# Fitting a nanobody to a SpoVT-AbrB domain-containing protein

The surface this nanobody covers is made of β-strands and neighbouring loops, with hydrophobic side chains lying alongside histidines and charged groups. It belongs to the target, a SpoVT-AbrB domain-containing protein from the Asgard group.

Target sequence, possibly one domain of the protein: MNKEQILRSTLNLNIIENHNLLYFNIPKEIVQKLALTANDLLEYDVRENLFFFRKKGSQSKPKKIQHNIFSGLQVERNVTRNNTVLRTNLPKEVAQPLAIKKGDKVEIIFDGKVIVGHKKL

Starting nanobody: DVQLVESGGGLVQPGGSLRLSCAASESNFEKYVMAWYRQGPGEQRELVAVIVNSRNKAYADSVKGRFTISRDNAKNMVYLLMSNLRPEDTAVYYCNRLGRDPWGQGTQVTVSS

Co-folded model of the target and the binder:
Amino acid sequence: MNKEQILRSTLNLNIIENHNLLYFNIPKEIVQKLALTANDLLEYDVRENLFFFRKKGSQSKPKKIQHNIFSGLQVERNVTRNNTVLRTNLPKEVAQPLAIKKGDKVEIIFDGKVIVGHKKL
Amino acid sequence: DVQLVESGGGLVQPGGSLRLSCAASESNFEKYVMAWYRQGPGEQRELVAVIVNSRNKAYADSVKGRFTISRDNAKNMVYLLMSNLRPEDTAVYYCNRLGRDPWGQGTQVTVSS
């Protein structure tokens, strides 16, 4: 029961804009599951109408047996603290291919170490 | 406990088609993000396709337009329809929950004339 509830973390992000950059507040469930703190790095990838992010360093240094979920996109953004909320930039390299803009709602699914997201239509 | 059983591989000529199947042995399958990976000889395992649901899928550039991922949540199945196969598609194919343990045995696809 509890394991299934953890794996069922479907959450909505509201995309906000500040100084022509896009941001979102990181939901507390994701902060807790990934043990995020300010200045942690998130690495992103985008494919089709999906994007992916994970905490950089959550995988050990490259091992021969590790598979690569991301195939060469090297986009990283800091986690920053705004009062009691952690937030991060949504990179233009992710937002532009997905046509994500201010005010859009984005659904994310937390499944293990990687978060999968898509724009809600 | 999750068990994943891949099937449908085989030997096929270039330009041919195959449909891979993945049976998952757990409840709540519909809540998982599922993916297909492949591993060629001497290669690292690479992501091929991802499916959240019928409208939210993604593909590696090397297979886009040729492969189609789908799922049947009532049957706990994930599929990979492979068309216009090329020799470089030769690999062991695995279905998986975005790289989580455990992994199945995979199914061998060999594209050769």

Every structure and outcome here is computed, and none has been measured. Numbering runs sequentially along each chain, without an antibody scheme. Target residues are always identified as such, and all others belong to the binder.

In the starting model, V50, V52 and A58 of the CDR2 loop rest against target L50. V33 of CDR1 meets target I109 and V116, while R97 of CDR3 pairs with target D111. Each variant is made from the best design so far, called the reference, and compared with it. Substitutions carry forward only when a variant becomes the reference.

## The binding loops and the target's strands

What happens with Y to I at position 32 and R to K at position 97? Y32 only grazes target D111, with which R97 forms a salt bridge.

Prediction: The variant ranks about the same, and the reference stays. I32 has no lasting contact, and K97 only brushes target D111. The R97 salt bridge therefore seems dispensable here.

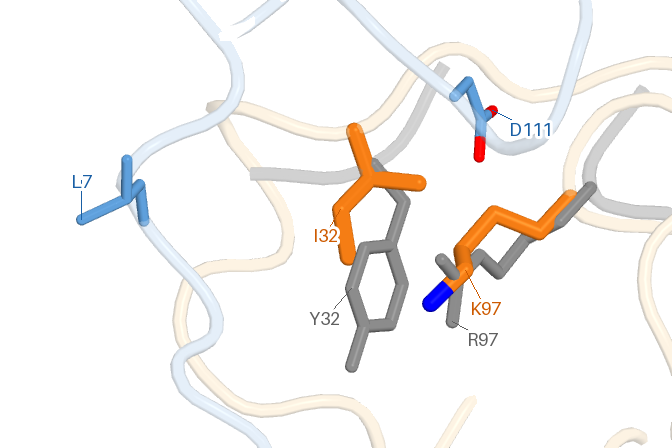
Y to I at position 32 and R to K at position 97 near target L7 and D111, with old side chains gray, new ones orange and target residues blue. Throughout, dashed lines are the polar contacts of just the one model drawn; the text counts only contacts that most of the models share.

How does the design take A to V at position 58, R to K at position 97 and L to M at position 98? A58 sits against target R47, E48 and L50, R97 pairs with target D111, and L98 skims target V116.

Prediction: It ranks far worse, with no reliable placement on the target. Since K97 is tolerated in the previous variant, suspicion falls on the other substitutions. Branched valine may crowd the space that alanine fills, though methionine could share the blame.

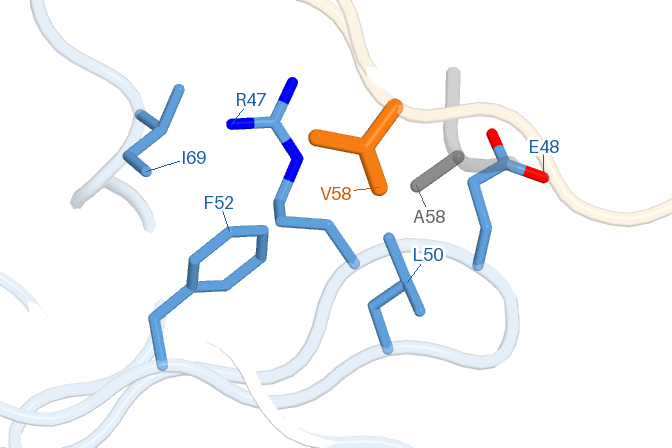
A to V at position 58, with target R47, E48, L50, F52 and I69.

What about D to E at position 101? This CDR3 aspartate has no regular partner on the target.

Prediction: This variant ranks better and becomes the reference. E101 forms a salt bridge with target K61, and A58 gains contact with target F70. Glutamate's extra methylene probably brings the same negative charge within reach of the lysine.

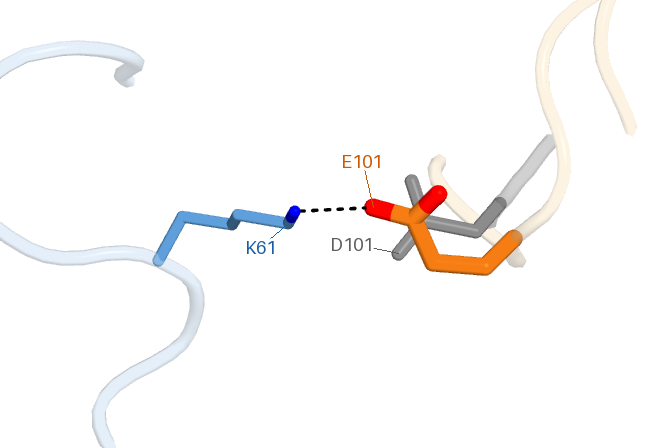
D to E at position 101, with target K61.

What follows from V to W at position 33 and R to L at position 100? V33 lies against target I109 and V116, and R100 makes a salt bridge with target D111.

Prediction: The pair ranks far lower. W33 spreads across target E107 to I109 and V116 to H118, while L100 loses the bridge and grazes target Q5. The binder shifts, gaining some contacts but taking L47 and V50 off target F70, and V52 off target L50. The bulky indole may displace it, although the lost charge could also matter.

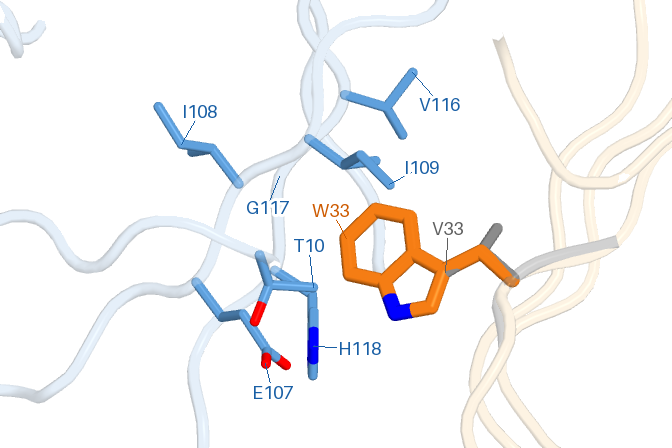
V to W at position 33, with the old binder laid onto the new pose beside target T10, E107, I109, V116 and H118.

## CDR2 and its surroundings near target L50

What does V to P at position 52 do? The valine nestles against target L50 and I109.

Prediction: Proline ranks far worse. It still touches target L50 and reaches target V116, but R55 loses its backbone hydrogen bond to target N49, while Y59 gains one to target E48. Proline restricts the backbone and lacks an amide hydrogen, so it plausibly distorts CDR2.

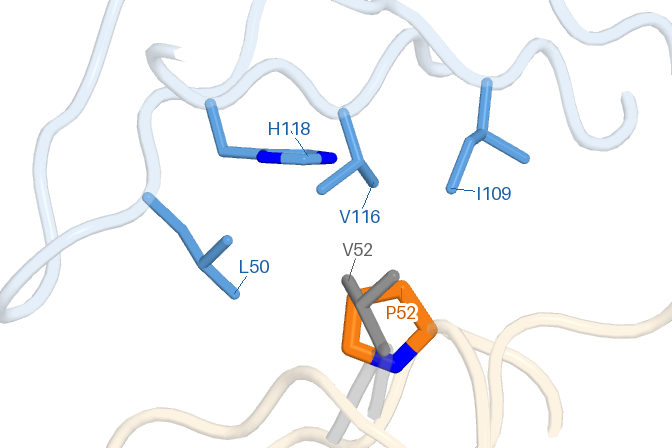
V to P at position 52, with target L50, I109, V116 and H118.

How do N to S at position 56 and L to F at position 98 fare? N56 hydrogen-bonds to target N49 and leans on target L50 and H118. L98 lightly touches target N68 and V116.

Prediction: Together they rank lower. S56 hydrogen-bonds to target H118 but gives up target N49 and L50. F98 contacts target F52, H67, D111, V114 and V116, while R97 loses its salt bridge. The added aromatic packing apparently fails to offset the losses, though the two effects cannot be separated.

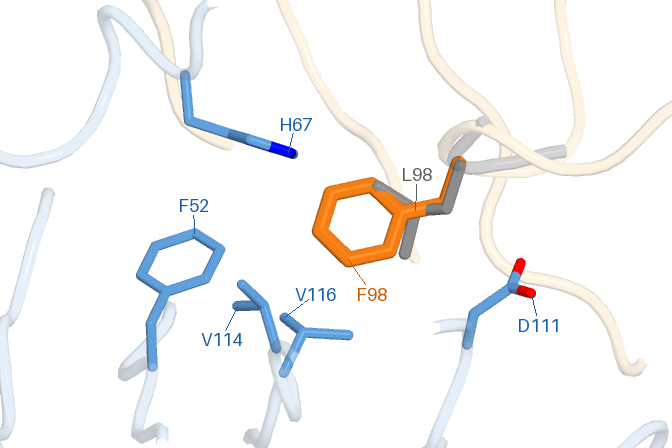
L to F at position 98, with the old binder laid onto the new pose beside target F52, H67, D111, V114 and V116.

And N to G at position 56 alone? This removes the side chain that lies among target N49, L50 and H118.

Prediction: The variant ranks worse. G56 keeps only faint contact with target N49 and L50. Asparagine's hydrogen bonding and packing seem useful here, and glycine may also loosen the loop.

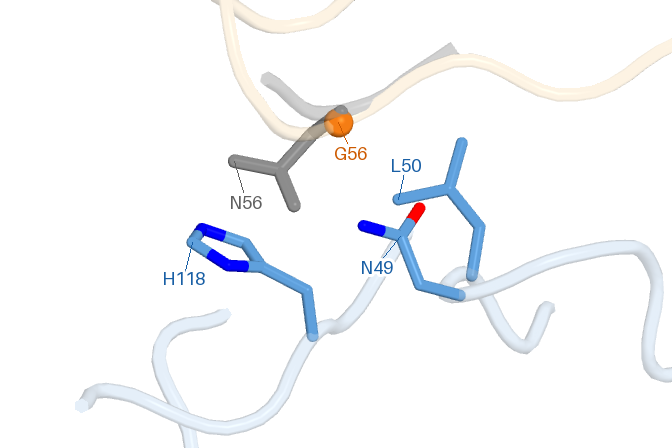
N to G at position 56, with target N49, L50 and H118.

What comes of N to W at position 28 with V to L at position 50? N28 has no persistent contact, whereas V50 rests on target F52 and F70.

Prediction: This combination ranks lower. W28 reaches target E4, and L50 keeps target F52 but loses target F70. V33 also leaves target V116, and the R97 salt bridge disappears. The longer leucine may fit this hydrophobic patch less well, but tryptophan could contribute too.

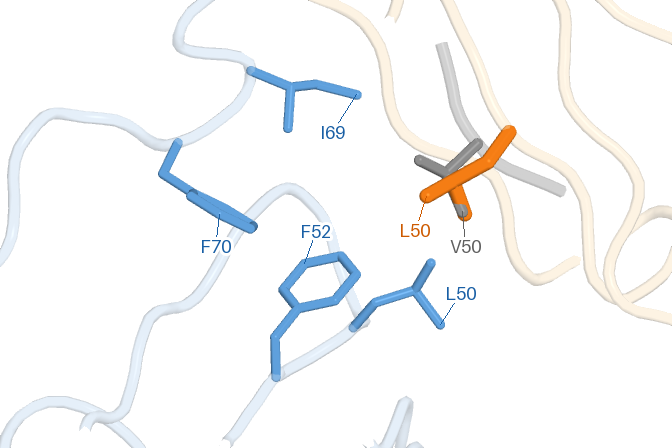
V to L at binder position 50, with target L50, F52, I69 and F70.

## The target loops around E48 and D111

What is the effect of G to Y at position 99? The glycine just brushes target H67 and N68.

Prediction: The ranking is essentially unchanged, and the reference stands. Y99 hydrogen-bonds to the backbone of target N68 and I69, and lies against both of them and target V114. Meanwhile R97 loses its salt bridge. Gains and losses may cancel, but the contacts do not clearly explain why the extra packing earns nothing.

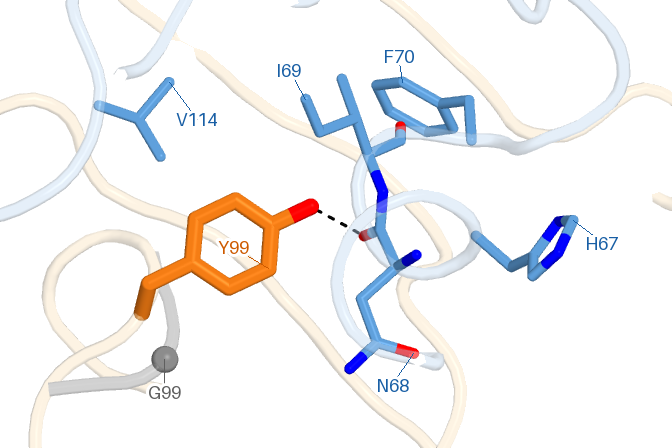
G to Y at position 99, with target H67, N68, I69, F70 and V114.

Where does Y to P at position 59 leave the design? The tyrosine makes only glancing contact with target R47, E48 and F70.

Prediction: It ranks far lower. P59 touches target E48, but V33 loses target V116, and both L47 and V50 lose target F70. Such scattered losses suggest that proline alters the backbone and the seating of the whole face.

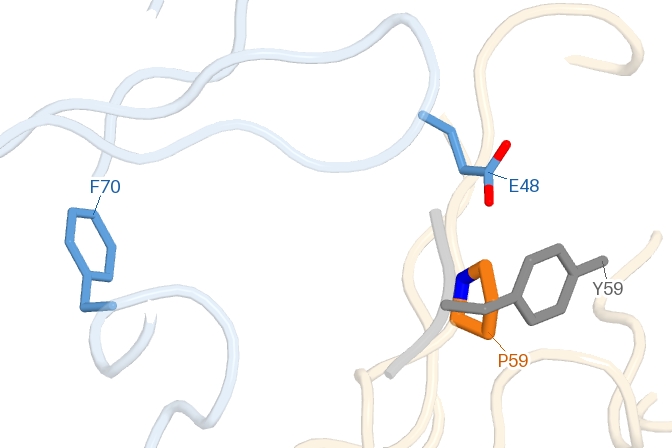
Y to P at position 59, with target E48 and F70.

What about Y to F at position 32 with Y to R at position 59? Y32 grazes target D111, and Y59 skims target R47, E48 and F70.

Prediction: The variant ranks higher, and both substitutions enter the reference. F32 settles against target L7, while R59 makes a salt bridge and a backbone hydrogen bond with target E48. N56 lets go of target N49 and L50, and A58 of target E48. Charge pairing and the new nonpolar contact are both plausible sources of the gain.

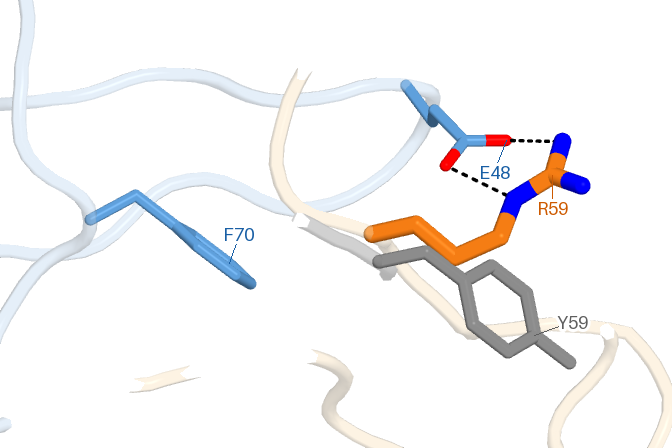
Y to R at position 59, with target E48 and F70.

How does the binder respond to N to A at position 56, K to F at position 57 and R to Y at position 100? N56 now hydrogen-bonds to target H118, K57 brushes target E48, N49 and L50, and R100 pairs with target D111.

Prediction: It ranks far worse, and no dependable pose emerges. Losing the asparagine's hydrogen bond would fit the earlier glycine result, but removing two positive charges may matter as well.

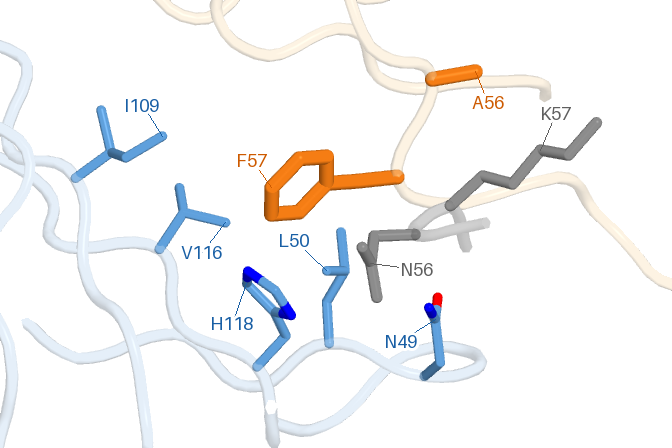
N to A at position 56 and K to F at position 57, with target N49, L50, I109, V116 and H118.

## The CDR1 edge and the neighbouring loops

What does E to L at position 26 change? The glutamate makes no sustained contact with the target.

Prediction: The variant ranks level with the reference and is not kept. Leucine finds no partner either, so this position probably lies outside the interface.

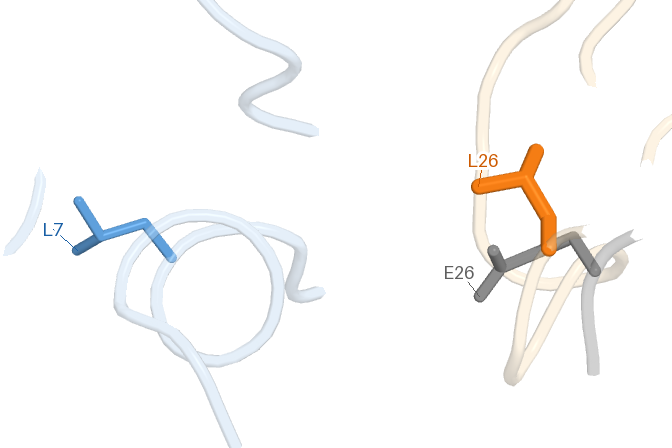
E to L at position 26, with target L7.

What results from E to Q at position 26, V to I at position 50 and R to E at position 100? E26 has no partner, V50 touches target L50, F52 and F70, and R100 bridges to target D111.

Prediction: This set ranks worse. Q26 stays unengaged, and E100 puts a negative charge near target D111. I50 keeps target L50 and F52, but it loses target F70, as do L47, A58 and A60. Charge repulsion and disturbed packing are both reasonable explanations.

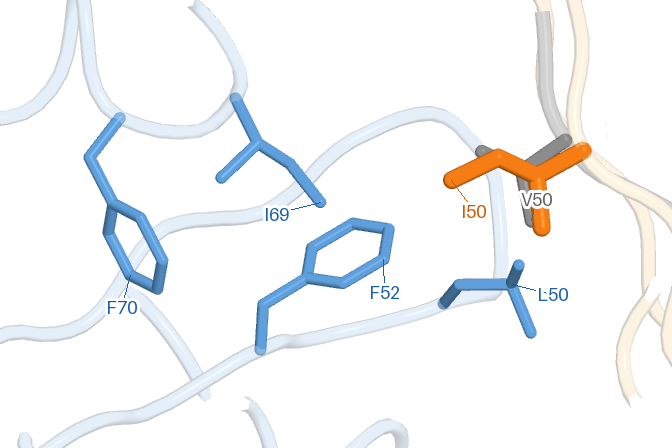
V to I at binder position 50, with target L50, F52, I69 and F70.

How about E to Q at position 30, F to K at position 32 and L to R at position 98? E30 grazes target R8, F32 rests on target L7, and L98 just reaches target V116.

Prediction: The design ranks far lower and cannot be placed with confidence. Putting charged lysine and arginine beside hydrophobic target residues may be costly, but there are no reliable contacts to confirm this.

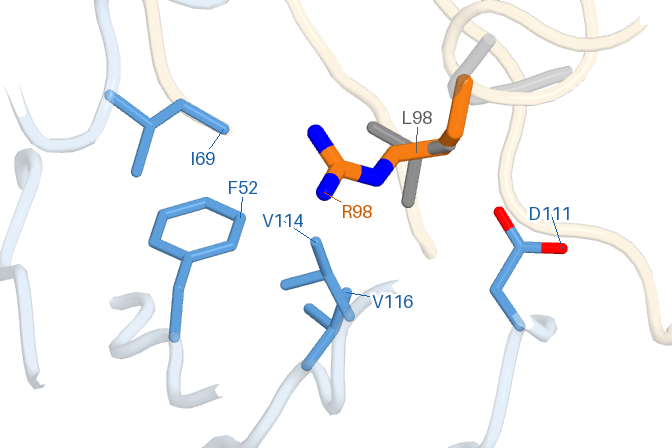
L to R at position 98, with target F52, I69, D111, V114 and V116.

## CDR2 against target R47 to L50

What happens with V to P at position 52, R to A at position 55 and R to N at position 97? V52 meets target L50 and I109, R55 has a backbone hydrogen bond to target N49, and R97 now only skims target D111.

Prediction: The variant ranks far worse and adopts a different pose. P52 retains only target I109, while A55 and N97 have no stable contacts. Proline is a likely contributor, given its earlier effect alone.

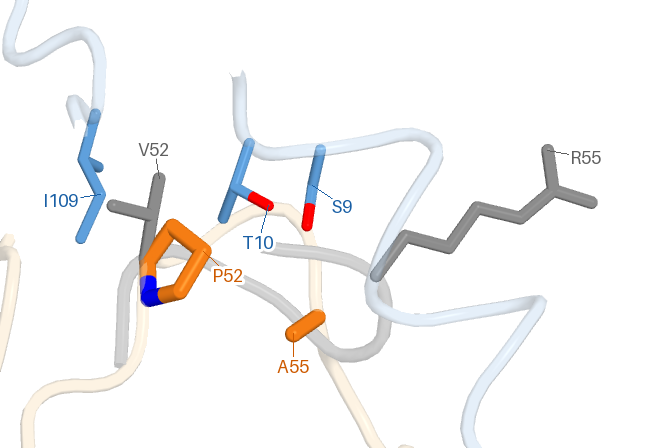
V to P at position 52 and R to A at position 55, with the old binder laid onto the new pose beside target S9, T10 and I109.

Where do N to T at position 56 and A to Y at position 58 lead? N56 hydrogen-bonds to target H118, and A58 lies against target R47, L50 and F70.

Prediction: They rank far lower, with no trustworthy model of the complex. Tyrosine may be too large for the alanine's site, and threonine may not reproduce the asparagine's hydrogen bond.

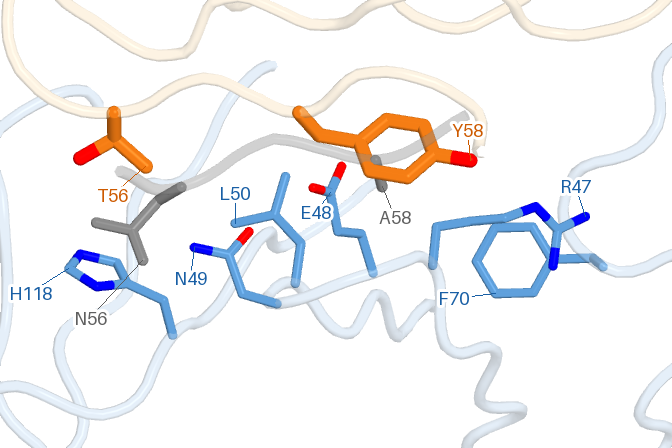
N to T at position 56 and A to Y at position 58, with target R47, E48, N49, L50, F70 and H118.

What does A to W at position 58 do by itself? The methyl group being replaced touches target R47, L50 and F70.

Prediction: Tryptophan ranks far worse and leaves the binder without a convincing pose. Here the effect belongs to position 58 alone. Together with the valine and tyrosine variants, it suggests a tight space with little room beyond a methyl group.

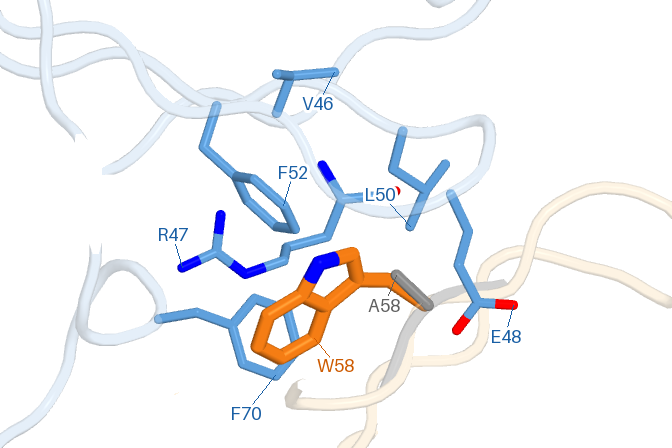
A to W at position 58, with the variant laid onto the earlier design's pose beside target V46, R47, E48, L50, F52 and F70.

## CDR1 and the CDR3 turn

How do N to F at position 28, G to D at position 99 and R to G at position 100 fare? Neither N28 nor G99 has a steady partner in the reference, and R100 forms a salt bridge with target D111.

Prediction: The variant ranks better and becomes the reference. F28 lies against target I6. D99 touches target H67 and G112 and hydrogen-bonds to the backbone of target K113 and V114, while G100 has no lasting contact. F32 gains target D111 and L98 gains target F52, though A58 leaves target F70 and R45 loses a backbone hydrogen bond with target K64. Aspartate is well suited to accepting hydrogen bonds from backbone amides, and the adjacent glycine may help it turn into place, but no substitution can be credited alone.

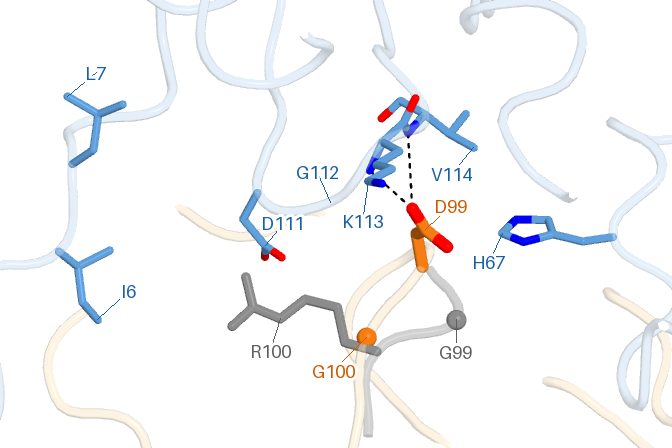
G to D at position 99 and R to G at position 100, with target I6, L7, H67, D111, G112, K113 and V114.

## The whole interface

This last reference is the best design overall. It ranks far better than the start, and its interface is predicted with confidence. It carries F28, F32, R59, D99, G100 and E101.

Final nanobody: DVQLVESGGGLVQPGGSLRLSCAASESFFEKFVMAWYRQGPGEQRELVAVIVNSRNKARADSVKGRFTISRDNAKNMVYLLMSNLRPEDTAVYYCNRLDGEPWGQGTQVTVSS

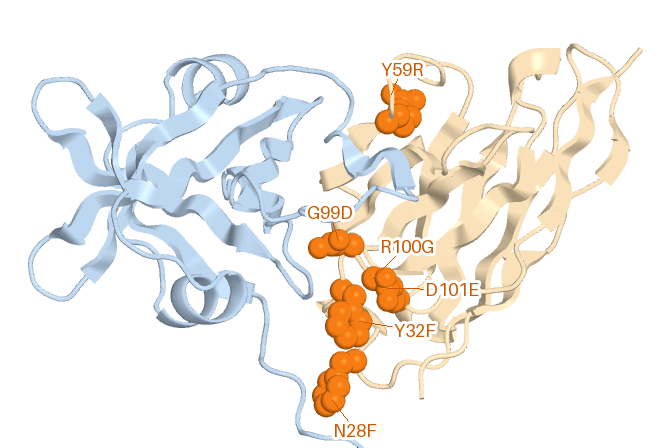
The final complex, with the target pale blue, the binder pale orange and side chains that differ from the start as orange spheres.

What does this target want from a binder?

The predictions favor compact hydrophobic side chains at the centre: V33 on target I109 and V116, V50 and V52 around target L50, and a small alanine at position 58 against target R47 and L50. The framework extends this surface, with L47 and A60 on target F70, and Y37, R45 and W103 on target I65.

Around that centre, they favor matched polar groups: N56 by target N49 and H118, a positive R59 at target E48, a negative D61 at target R47, and D99 against the backbone of target K113 and V114. Phenylalanines at positions 28 and 32 cover target I6. Of the retained substitutions, only E101 is tested alone, and its salt bridge to target K61 is not among the final contacts. R97 pairs with target D111, though neither that bridge nor the earlier one from R100 appears essential.

The predictions disfavor proline at positions 52 and 59, bulk at position 58 and removal of the N56 side chain. Less certainly, because these substitutions come with others, they disfavor larger residues at positions 33 and 50, positive charges at positions 32 and 98, and a negative charge at position 100. The higher-ranking designs keep the small central side chains and add contacts around them.